Scientist: The surface our minibinder covers on this bacterial YdeI/OmpD-associated family protein spans helices and loops, mixing arginines and lysines with aromatic residues, methionines and a few acids.

The target sequence is: MTTSAPSSENLKRALQPMPADIGRLLKERHLERAYEMRPAYQRNDYLGWIARAKRADTRQKRIDQMLDELARGDAYMKMEYNGPRE

The starting binder is: GITLEDLKAEVNKIFKTKDAIVDAENGRVDIDFEGLVRTVAHRKVDKKIILYGELADDEEYFELSPDDPNIIKKVRKALKKIRELVEKAKQ

Backbone model:
């Protein structure tokens, strides 16, 4: 497993913990490596975005979008992603 | 065309702040304003400008062409919509 977190001076937002359910979904879908290969800011942004949802259906929609984008490998929050994927 | 510094200036203007941060390495301008409004500007192979903000369950997403002769006006309109998320959340 690769940790690609930049130093604390490079992250512009507070670190977000990995919720247990998201961690399980990454494992179940075999997306752990795809997730860890993303830049630290993308990983942190995904988790923060999901955590900020107030409604459970919004939270699930955001989780599903992250998982789909990781599986496809070519997107980050609807933007193009061309970096390492696995 | 419009630069990241141009985008930063527009973000600061619309949000009435000096706190927009250019992330040149990742090609974007970010802000955390009154509860995590985020603006992303992106110049990649397709040269699109992506503006995105979210607060709670609401979000706004805009995809603009930097070659649009009205690009600054459209960026301002998009940023105002994103800022409106904050005002909506206060109600």
């Amino acid at each position: 497993m690769t940790t690609s977190a930049p130093s604390s001076e490079n992250l512009k937002r507070a670190l977000q913990p990995m919720p247990a359910d998201i961690g399980r979904l990454l494992k179940e879908r075999h997306l752990e490596r795809a997730y860890e290969m993303r830049p630290a800011y993308q990983r942190n942004d995904y988790l923060g975005w999901i955590a900020r949802a107030k409604r459970a259906d919004t939270r699930q929609k955001r989780i599903d979008q992250m998982l789909d984008e990781l599986a496809r490998g070519d997107a980050y929050m609807k933007m193009e992603y061309n970096g390492p994927r696995e | 065309g419009i630069t990241l510094e141009d985008l930063k200036a527009e973000v600061n203007k619309i949000f009435k702040t000096k706190d927009a941060i250019v992330d040149a390495e990742n090609g974007r301008v970010d802000i955390d304003f009154e509860g995590l409004v985020r603006t992303v500007a992106h110049r990649k192979v397709d040269k699109k400008i992506i503006l995105y903000g979210e607060l709670a369950d609401d979000e706004e997403y805009f995809e603009l062409s930097p070659d649009d002769p009205n690009i600054i006006k459209k960026v301002r309109k998009a940023l105002k919509k994103i800022r409106e998320l904050v005002e909506k959340a206060k109600q």

Colleague: Every structure and binding effect we discuss is computed rather than measured. Each variant is made from the best design so far and compared with it.

Scientist: Rate aspartate 30 to glutamate, leucine 36 to glutamate and valine 86 to isoleucine, together, as positive, negative or null for affinity.

Colleague: Null, as predicted affinity goes. On the binder's second strand, Glu30 forms a salt bridge with target Arg13, which the shorter aspartate only grazes. Binder Glu36 just brushes target Arg52, and helical position 86 stays out of contact. We keep the start.

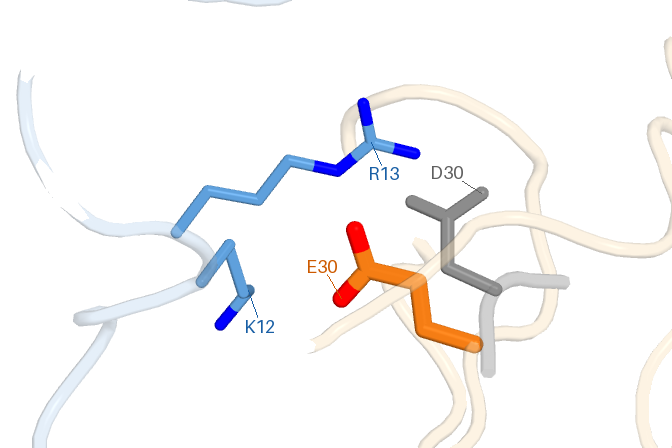
Aspartate 30 to glutamate, with the old side chain gray, the new one orange, and target Lys12 and Arg13 blue. Each close-up shows one of several predicted models, with close polar atoms joined by dashes; some don't hold up in repeat predictions, and the text doesn't count them.

Scientist: Does arginine 28 to asparagine cost us anything in binding?

Colleague: Yes, predicted binding drops. This second-strand arginine lies against target Tyr41, pairs with target Asp45 and hydrogen-bonds to target Tyr76. The variant cannot be placed reliably, but a short, neutral asparagine probably cannot fill that role.

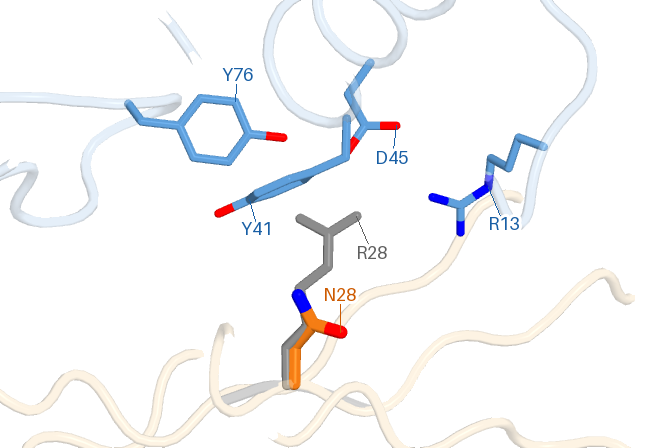
Arginine 28 to asparagine, overlaid on the earlier pose, with target Tyr41, Asp45 and Tyr76.

Scientist: I'm tempted to drop the variant with leucine 36 to methionine, lysine 44 to arginine and aspartate 57 to histidine. Would I miss a better binder?

Colleague: No, drop it; modelled binding declines. Binder Leu36 and Lys44 make little or no contact, whereas Asp57, in a binder loop, hydrogen-bonds to target Thr58 and the backbone of target Lys54 and Arg55. That makes histidine the suspect, though the pose is uncertain and the substitutions come together.

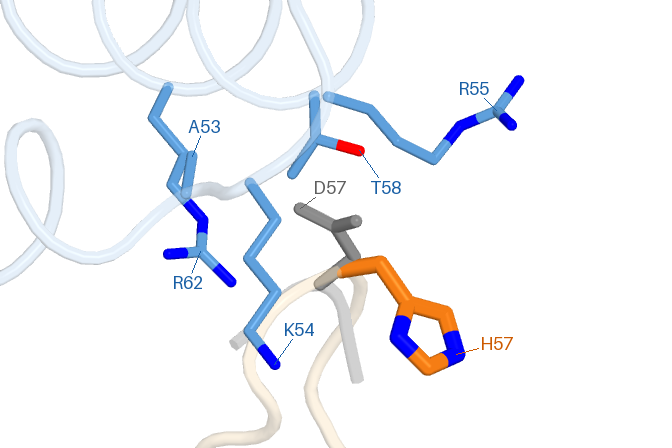
Aspartate 57 to histidine, with target Lys54, Arg55 and Thr58.

Scientist: Is glutamate 54 to aspartate positive, negative or null?

Colleague: Null, in the prediction. On the binder's fourth strand, either acid rests against target Trp49 and forms a salt bridge with target Arg52, so the shorter reach appears sufficient.

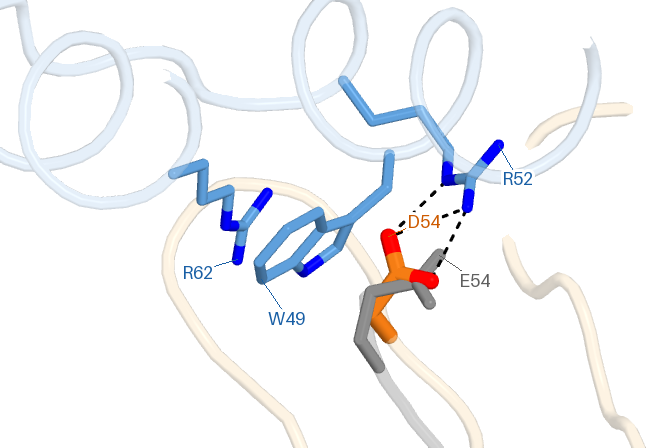
Glutamate 54 to aspartate, with target Trp49 and Arg52.

Scientist: Is there a cost to leucine 36 to aspartate?

Colleague: No cost; computed binding holds. This third-strand leucine has no lasting contact, and aspartate only skims target Arg52. Binder Val37 and Thr39 gain hydrogen bonds to target Arg13, without evident benefit.

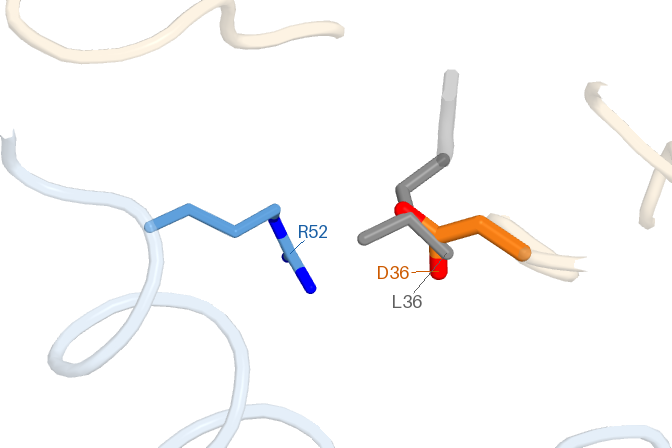
Leucine 36 to aspartate near target Arg52, with the old binder overlaid on the new pose.

Scientist: Would dropping aspartate 57 to leucine mean missing a better binder?

Colleague: No, predicted binding falls steeply, and no dependable pose emerges. Leucine is similar in size to aspartate, but its side chain cannot accept hydrogen bonds from the target backbone or target Thr58. This loop position seems to need those polar contacts.

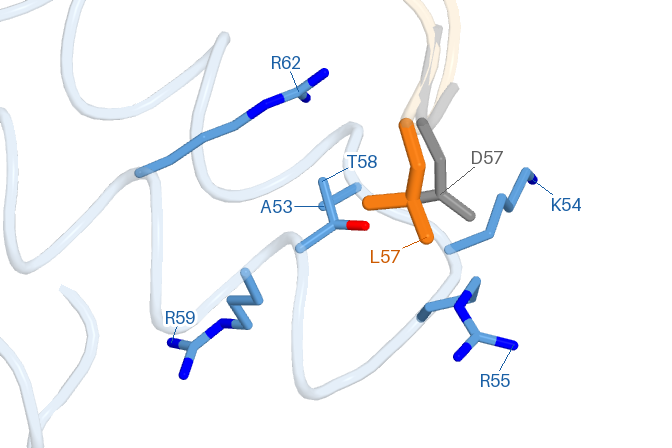
Aspartate 57 to leucine, overlaid on the earlier pose, with target Lys54, Arg55 and Thr58.

Scientist: How do you rate glutamate 54 to glutamine?

Colleague: Negative for expected affinity. Glutamine keeps the length but loses the charge that pairs with target Arg52. The pose is uncertain, but since aspartate is tolerated, I infer that the salt bridge is lost with nothing to replace it.

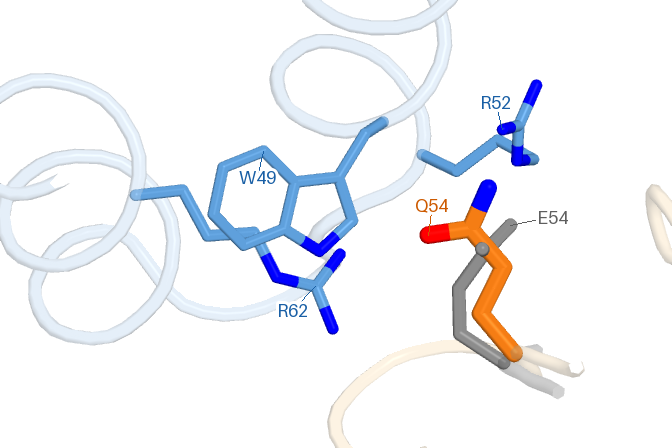
Glutamate 54 to glutamine, with target Trp49 and Arg52.

Scientist: Does arginine 28 to lysine cost us anything?

Colleague: No, modelled binding holds. Lysine only brushes target Tyr41 and Tyr76 and loses the bridge to target Asp45, while binder Val37 now meets target Arg13. Given the asparagine result, length or positive charge may matter more than arginine's exact contacts.

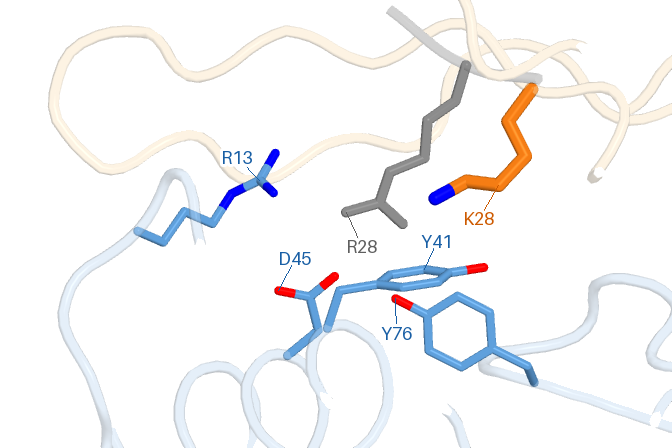
Arginine 28 to lysine, with target Tyr41, Asp45 and Tyr76.

Scientist: Suppose I drop glutamate 54 to tyrosine. Do I miss a better binder?

Colleague: Yes, keep it; it is predicted to bind better and becomes the best design so far. The salt bridge goes, but the ring lies against target Trp49, Arg52 and Met77. That broader packing plausibly more than repays the lost charge, as glutamine cannot.

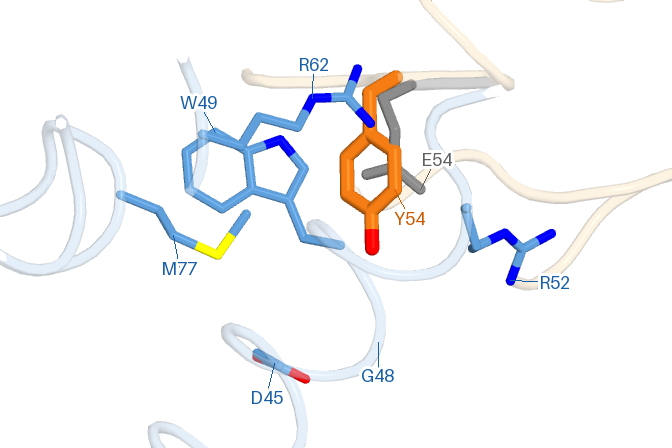
Glutamate 54 to tyrosine, with target Trp49, Arg52 and Met77.

Scientist: Rate tyrosine 52 to leucine, alanine 56 to aspartate and aspartate 57 to tryptophan together.

Colleague: Negative, by prediction, with no trustworthy pose. Binder Tyr52 normally engages target Trp49 and Met77, binder Ala56 meets target Lys54 and Arg62, and binder Asp57 supplies its loop's side-chain hydrogen bonds. Bulky tryptophan may disrupt that loop, but any of the three could contribute.

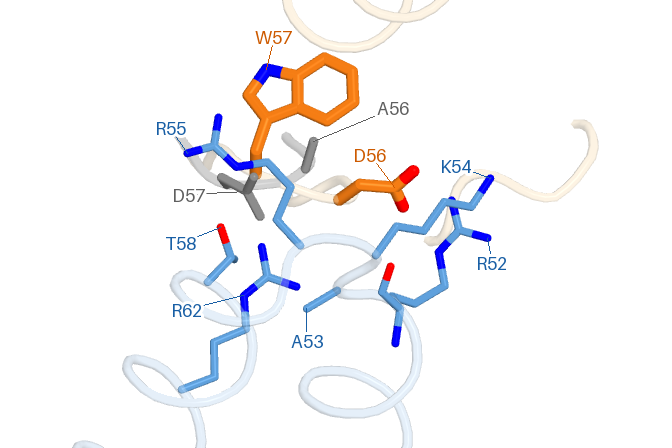
Alanine 56 to aspartate and aspartate 57 to tryptophan, with target Lys54, Arg55, Thr58 and Arg62.

Scientist: Do we pay anything for tyrosine 52 to valine?

Colleague: Yes, computed binding weakens. From the fourth strand, tyrosine hydrogen-bonds to target Trp49 and leans on target Met77. Valine keeps neither contact, presumably because it is too short and lacks a hydroxyl.

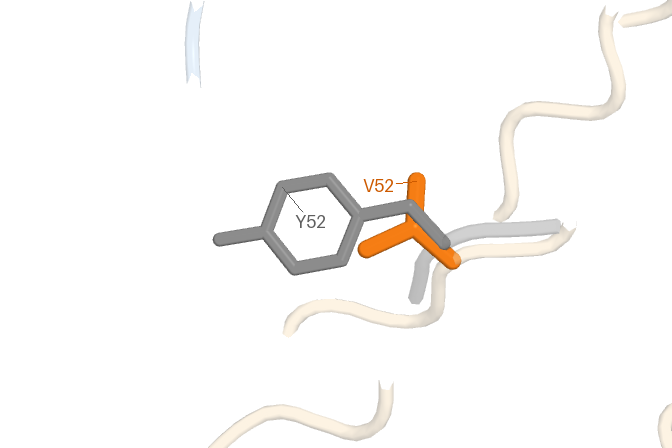
Tyrosine 52 to valine, with the old binder overlaid on the new pose and no target residue near enough to draw.

Scientist: I'm tempted to drop valine 45 to asparagine. Would I miss anything?

Colleague: Yes, predicted binding improves, so we carry it forward. In this binder loop, valine touches target Glu80 and hydrogen-bonds to it through its backbone, while asparagine has no persistent contact. The contacts do not explain the gain.

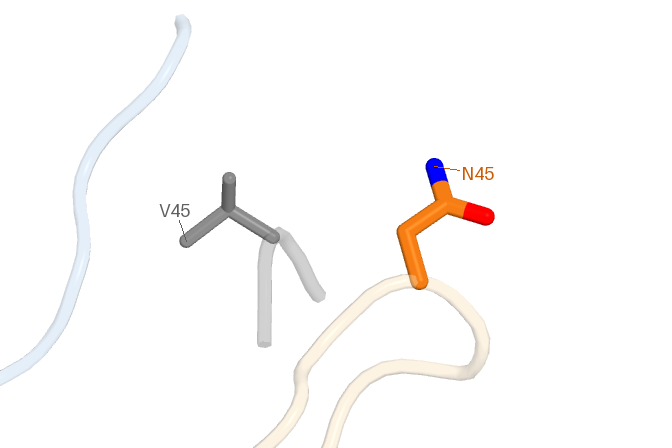
Valine 45 to asparagine, with the old binder overlaid on the new pose and no target residue near enough to draw.

Scientist: Positive, negative or null for isoleucine 50 to tyrosine?

Colleague: Positive in the model, and it joins the best design so far. Both fourth-strand residues sit against target Met79. Binder Thr39 gains a hydrogen bond to target Arg13, and binder Arg43 and Tyr61 bond to the target backbone at Glu80 and Lys78, respectively. Meanwhile, binder Arg38 loses its bridge to target Asp45, and binder Tyr52 its bond to target Trp49. The larger ring may shift how the sheet sits.

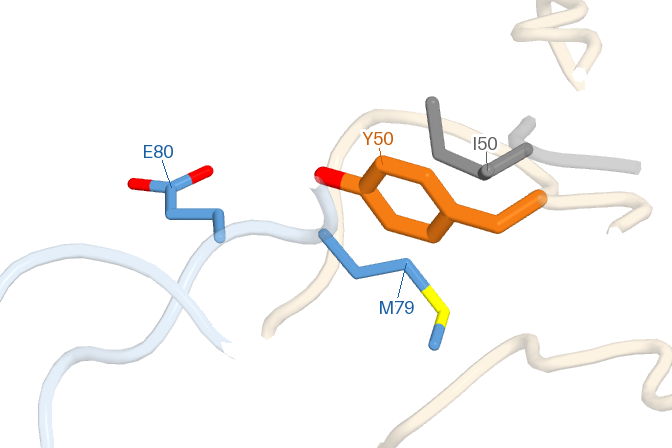
Isoleucine 50 to tyrosine, with target Met79 and Glu80.

Scientist: Does glutamate 59 to alanine cost us binding?

Colleague: Yes, a loss is predicted. In the best design so far, this fifth-strand glutamate touches and hydrogen-bonds to target Trp49 and pairs with target Arg62. Alanine, lacking both reach and charge, retains none of this.

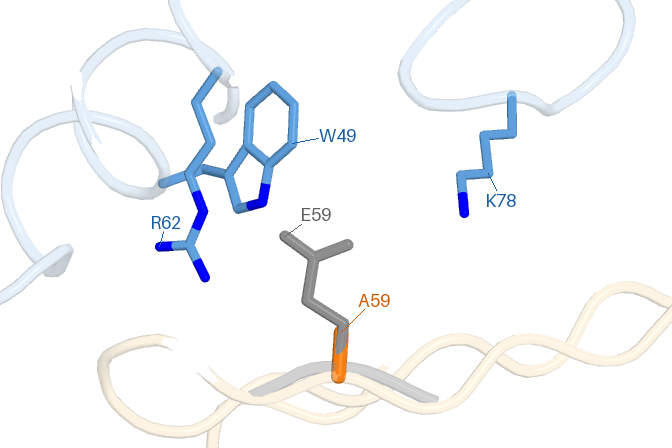
Glutamate 59 to alanine, with target Trp49, Arg62 and Lys78.

Scientist: Would I miss a better binder by dropping the combination of glutamate 25 to alanine, glycine 35 to arginine and tyrosine 54 to asparagine?

Colleague: No, expected binding declines. Binder Asn54 still meets target Trp49 and hydrogen-bonds to target Arg52, but loses the ring's packing against that arginine and target Met77. Target Arg52 also loses its backbone bond from binder Gly35, its bridge to binder Asp32 and its contact with binder Val37. Binder Glu25 has little contact to lose. Disruption around target Arg52 may outweigh new contacts elsewhere, though no substitution is isolated.

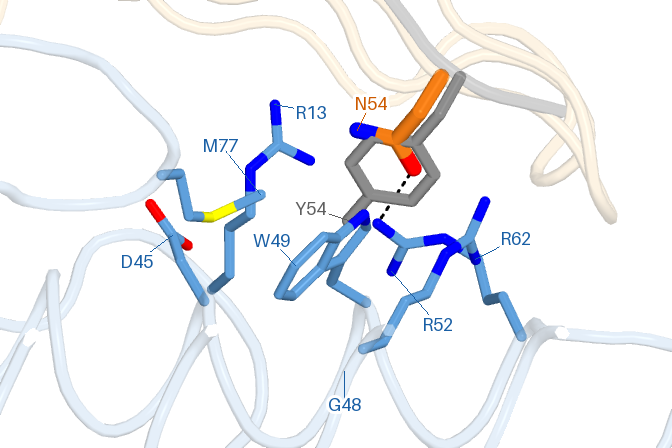
Tyrosine 54 to asparagine, with target Trp49, Arg52 and Met77.

Scientist: Rate aspartate 32 to tryptophan, arginine 43 to asparagine and aspartate 57 to glutamine as a set.

Colleague: Strongly negative for predicted affinity. Binder position 32 trades its bridge with target Arg52 for packing against target Arg13, while binder Asn43 preserves the bond to the backbone of target Glu80. Binder Gln57 merely rests on target Arg55, with all the aspartate's hydrogen bonds gone. That fits the earlier sensitivity at 57, though the other substitutions may share the blame.

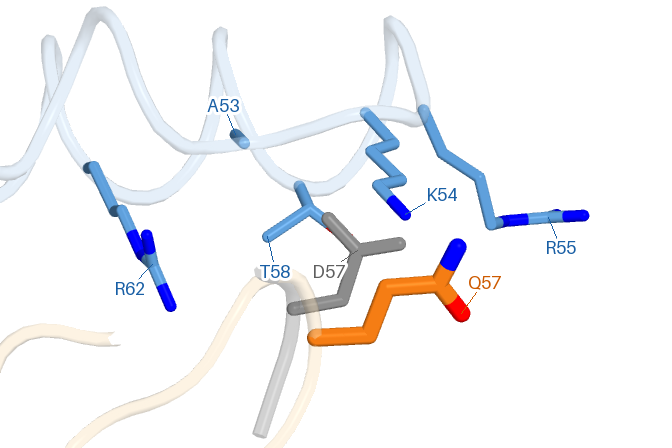
Aspartate 57 to glutamine, with target Lys54, Arg55 and Thr58.

Scientist: Is anything lost with arginine 43 to valine?

Colleague: Modelled binding holds. This third-strand position gives up its hydrogen bond to the backbone of target Glu80, and other contacts rearrange, so that bond appears dispensable. We do not carry valine forward.

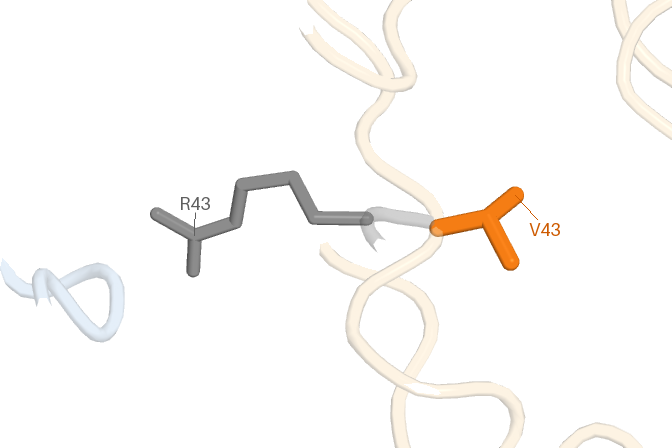
Arginine 43 to valine, with the old binder overlaid on the new pose and no target residue near enough to draw.

Scientist: I'm tempted to drop the variant with arginine 38 to leucine, arginine 43 to asparagine and aspartate 46 to alanine. Would I miss a better binder?

Colleague: Yes, keep all three; predicted binding rises. Binder Arg38 only grazes target Arg13, whereas Leu38 hydrogen-bonds to it through its backbone, as binder Ile31 now does. Binder Asp32 switches its bridge from target Arg52 to Arg13. Binder Asn43 scarcely reaches target Glu80, but loop position 46, previously out of contact, now rests against it. Removing like charges near target Arg13 and Glu80 may help, though the credit belongs to the set.

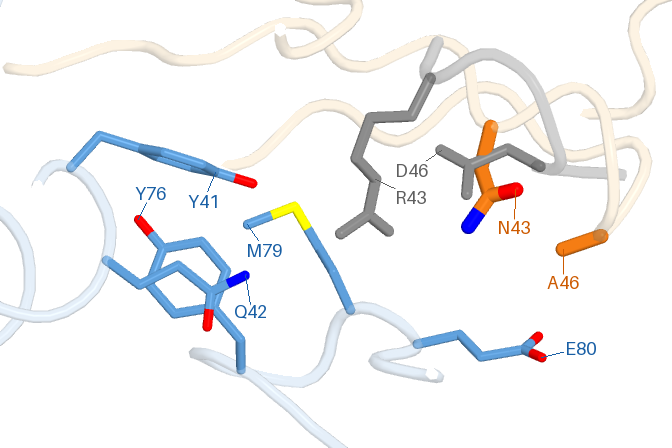
Arginine 43 to asparagine and aspartate 46 to alanine, with target Met79 and Glu80.

Scientist: How does alanine 56 to glutamine rate?

Colleague: Null, according to the prediction. Either loop residue touches target Lys54 and bonds through its backbone to target Arg62, so the longer side chain seems to add nothing. Alanine stays.

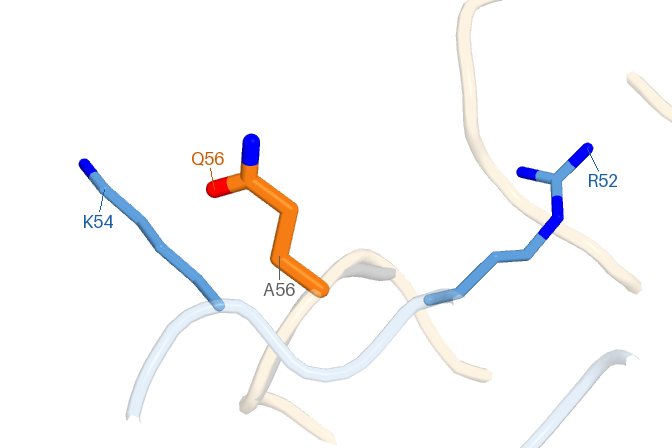
Alanine 56 to glutamine, with target Arg52 and Lys54.

Scientist: Which design is best overall?

Colleague: The one combining glutamate 54 to tyrosine, valine 45 to asparagine, isoleucine 50 to tyrosine, arginine 38 to leucine, arginine 43 to asparagine and aspartate 46 to alanine. It is predicted to bind far better than the start, with a confidently modelled interface.

Its sequence is: GITLEDLKAEVNKIFKTKDAIVDAENGRVDIDFEGLVLTVAHNKNAKKIYLYGYLADDEEYFELSPDDPNIIKKVRKALKKIRELVEKAKQ

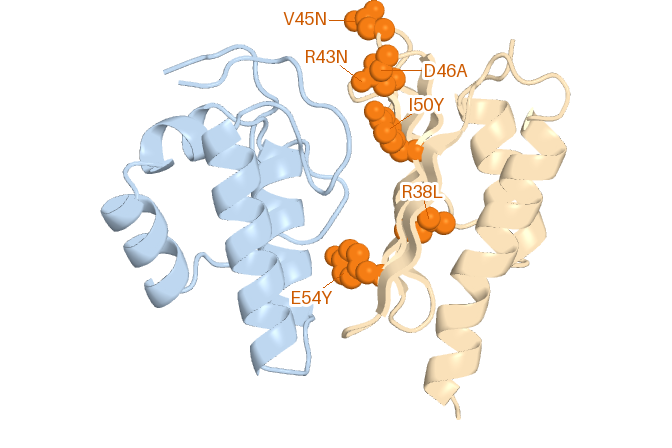
The whole final complex, with the target pale blue, the binder pale orange and side chains that differ from the start as orange spheres.

Scientist: So what does this target want from a binder?

Colleague: The predictions favor aspartate at binder position 57, hydrogen-bonding to target Thr58 and the neighboring loop backbone. They favor tyrosines at binder positions 50, 52 and 54, covering target Met79, Met77, Trp49 and Arg52, with binder Glu59 engaging target Trp49 and Arg62. Binder position 28 suits a long, positive side chain. Binder Asn45 is favored for unclear reasons, and binder Leu38, Asn43 and Ala46 as a group, possibly by easing charge repulsion.

They argue against replacing binder Asp57, particularly with leucine, against shrinking binder Tyr52 or Glu59, against asparagine at 28, and against removing the acid at 54 without supplying packing in its place.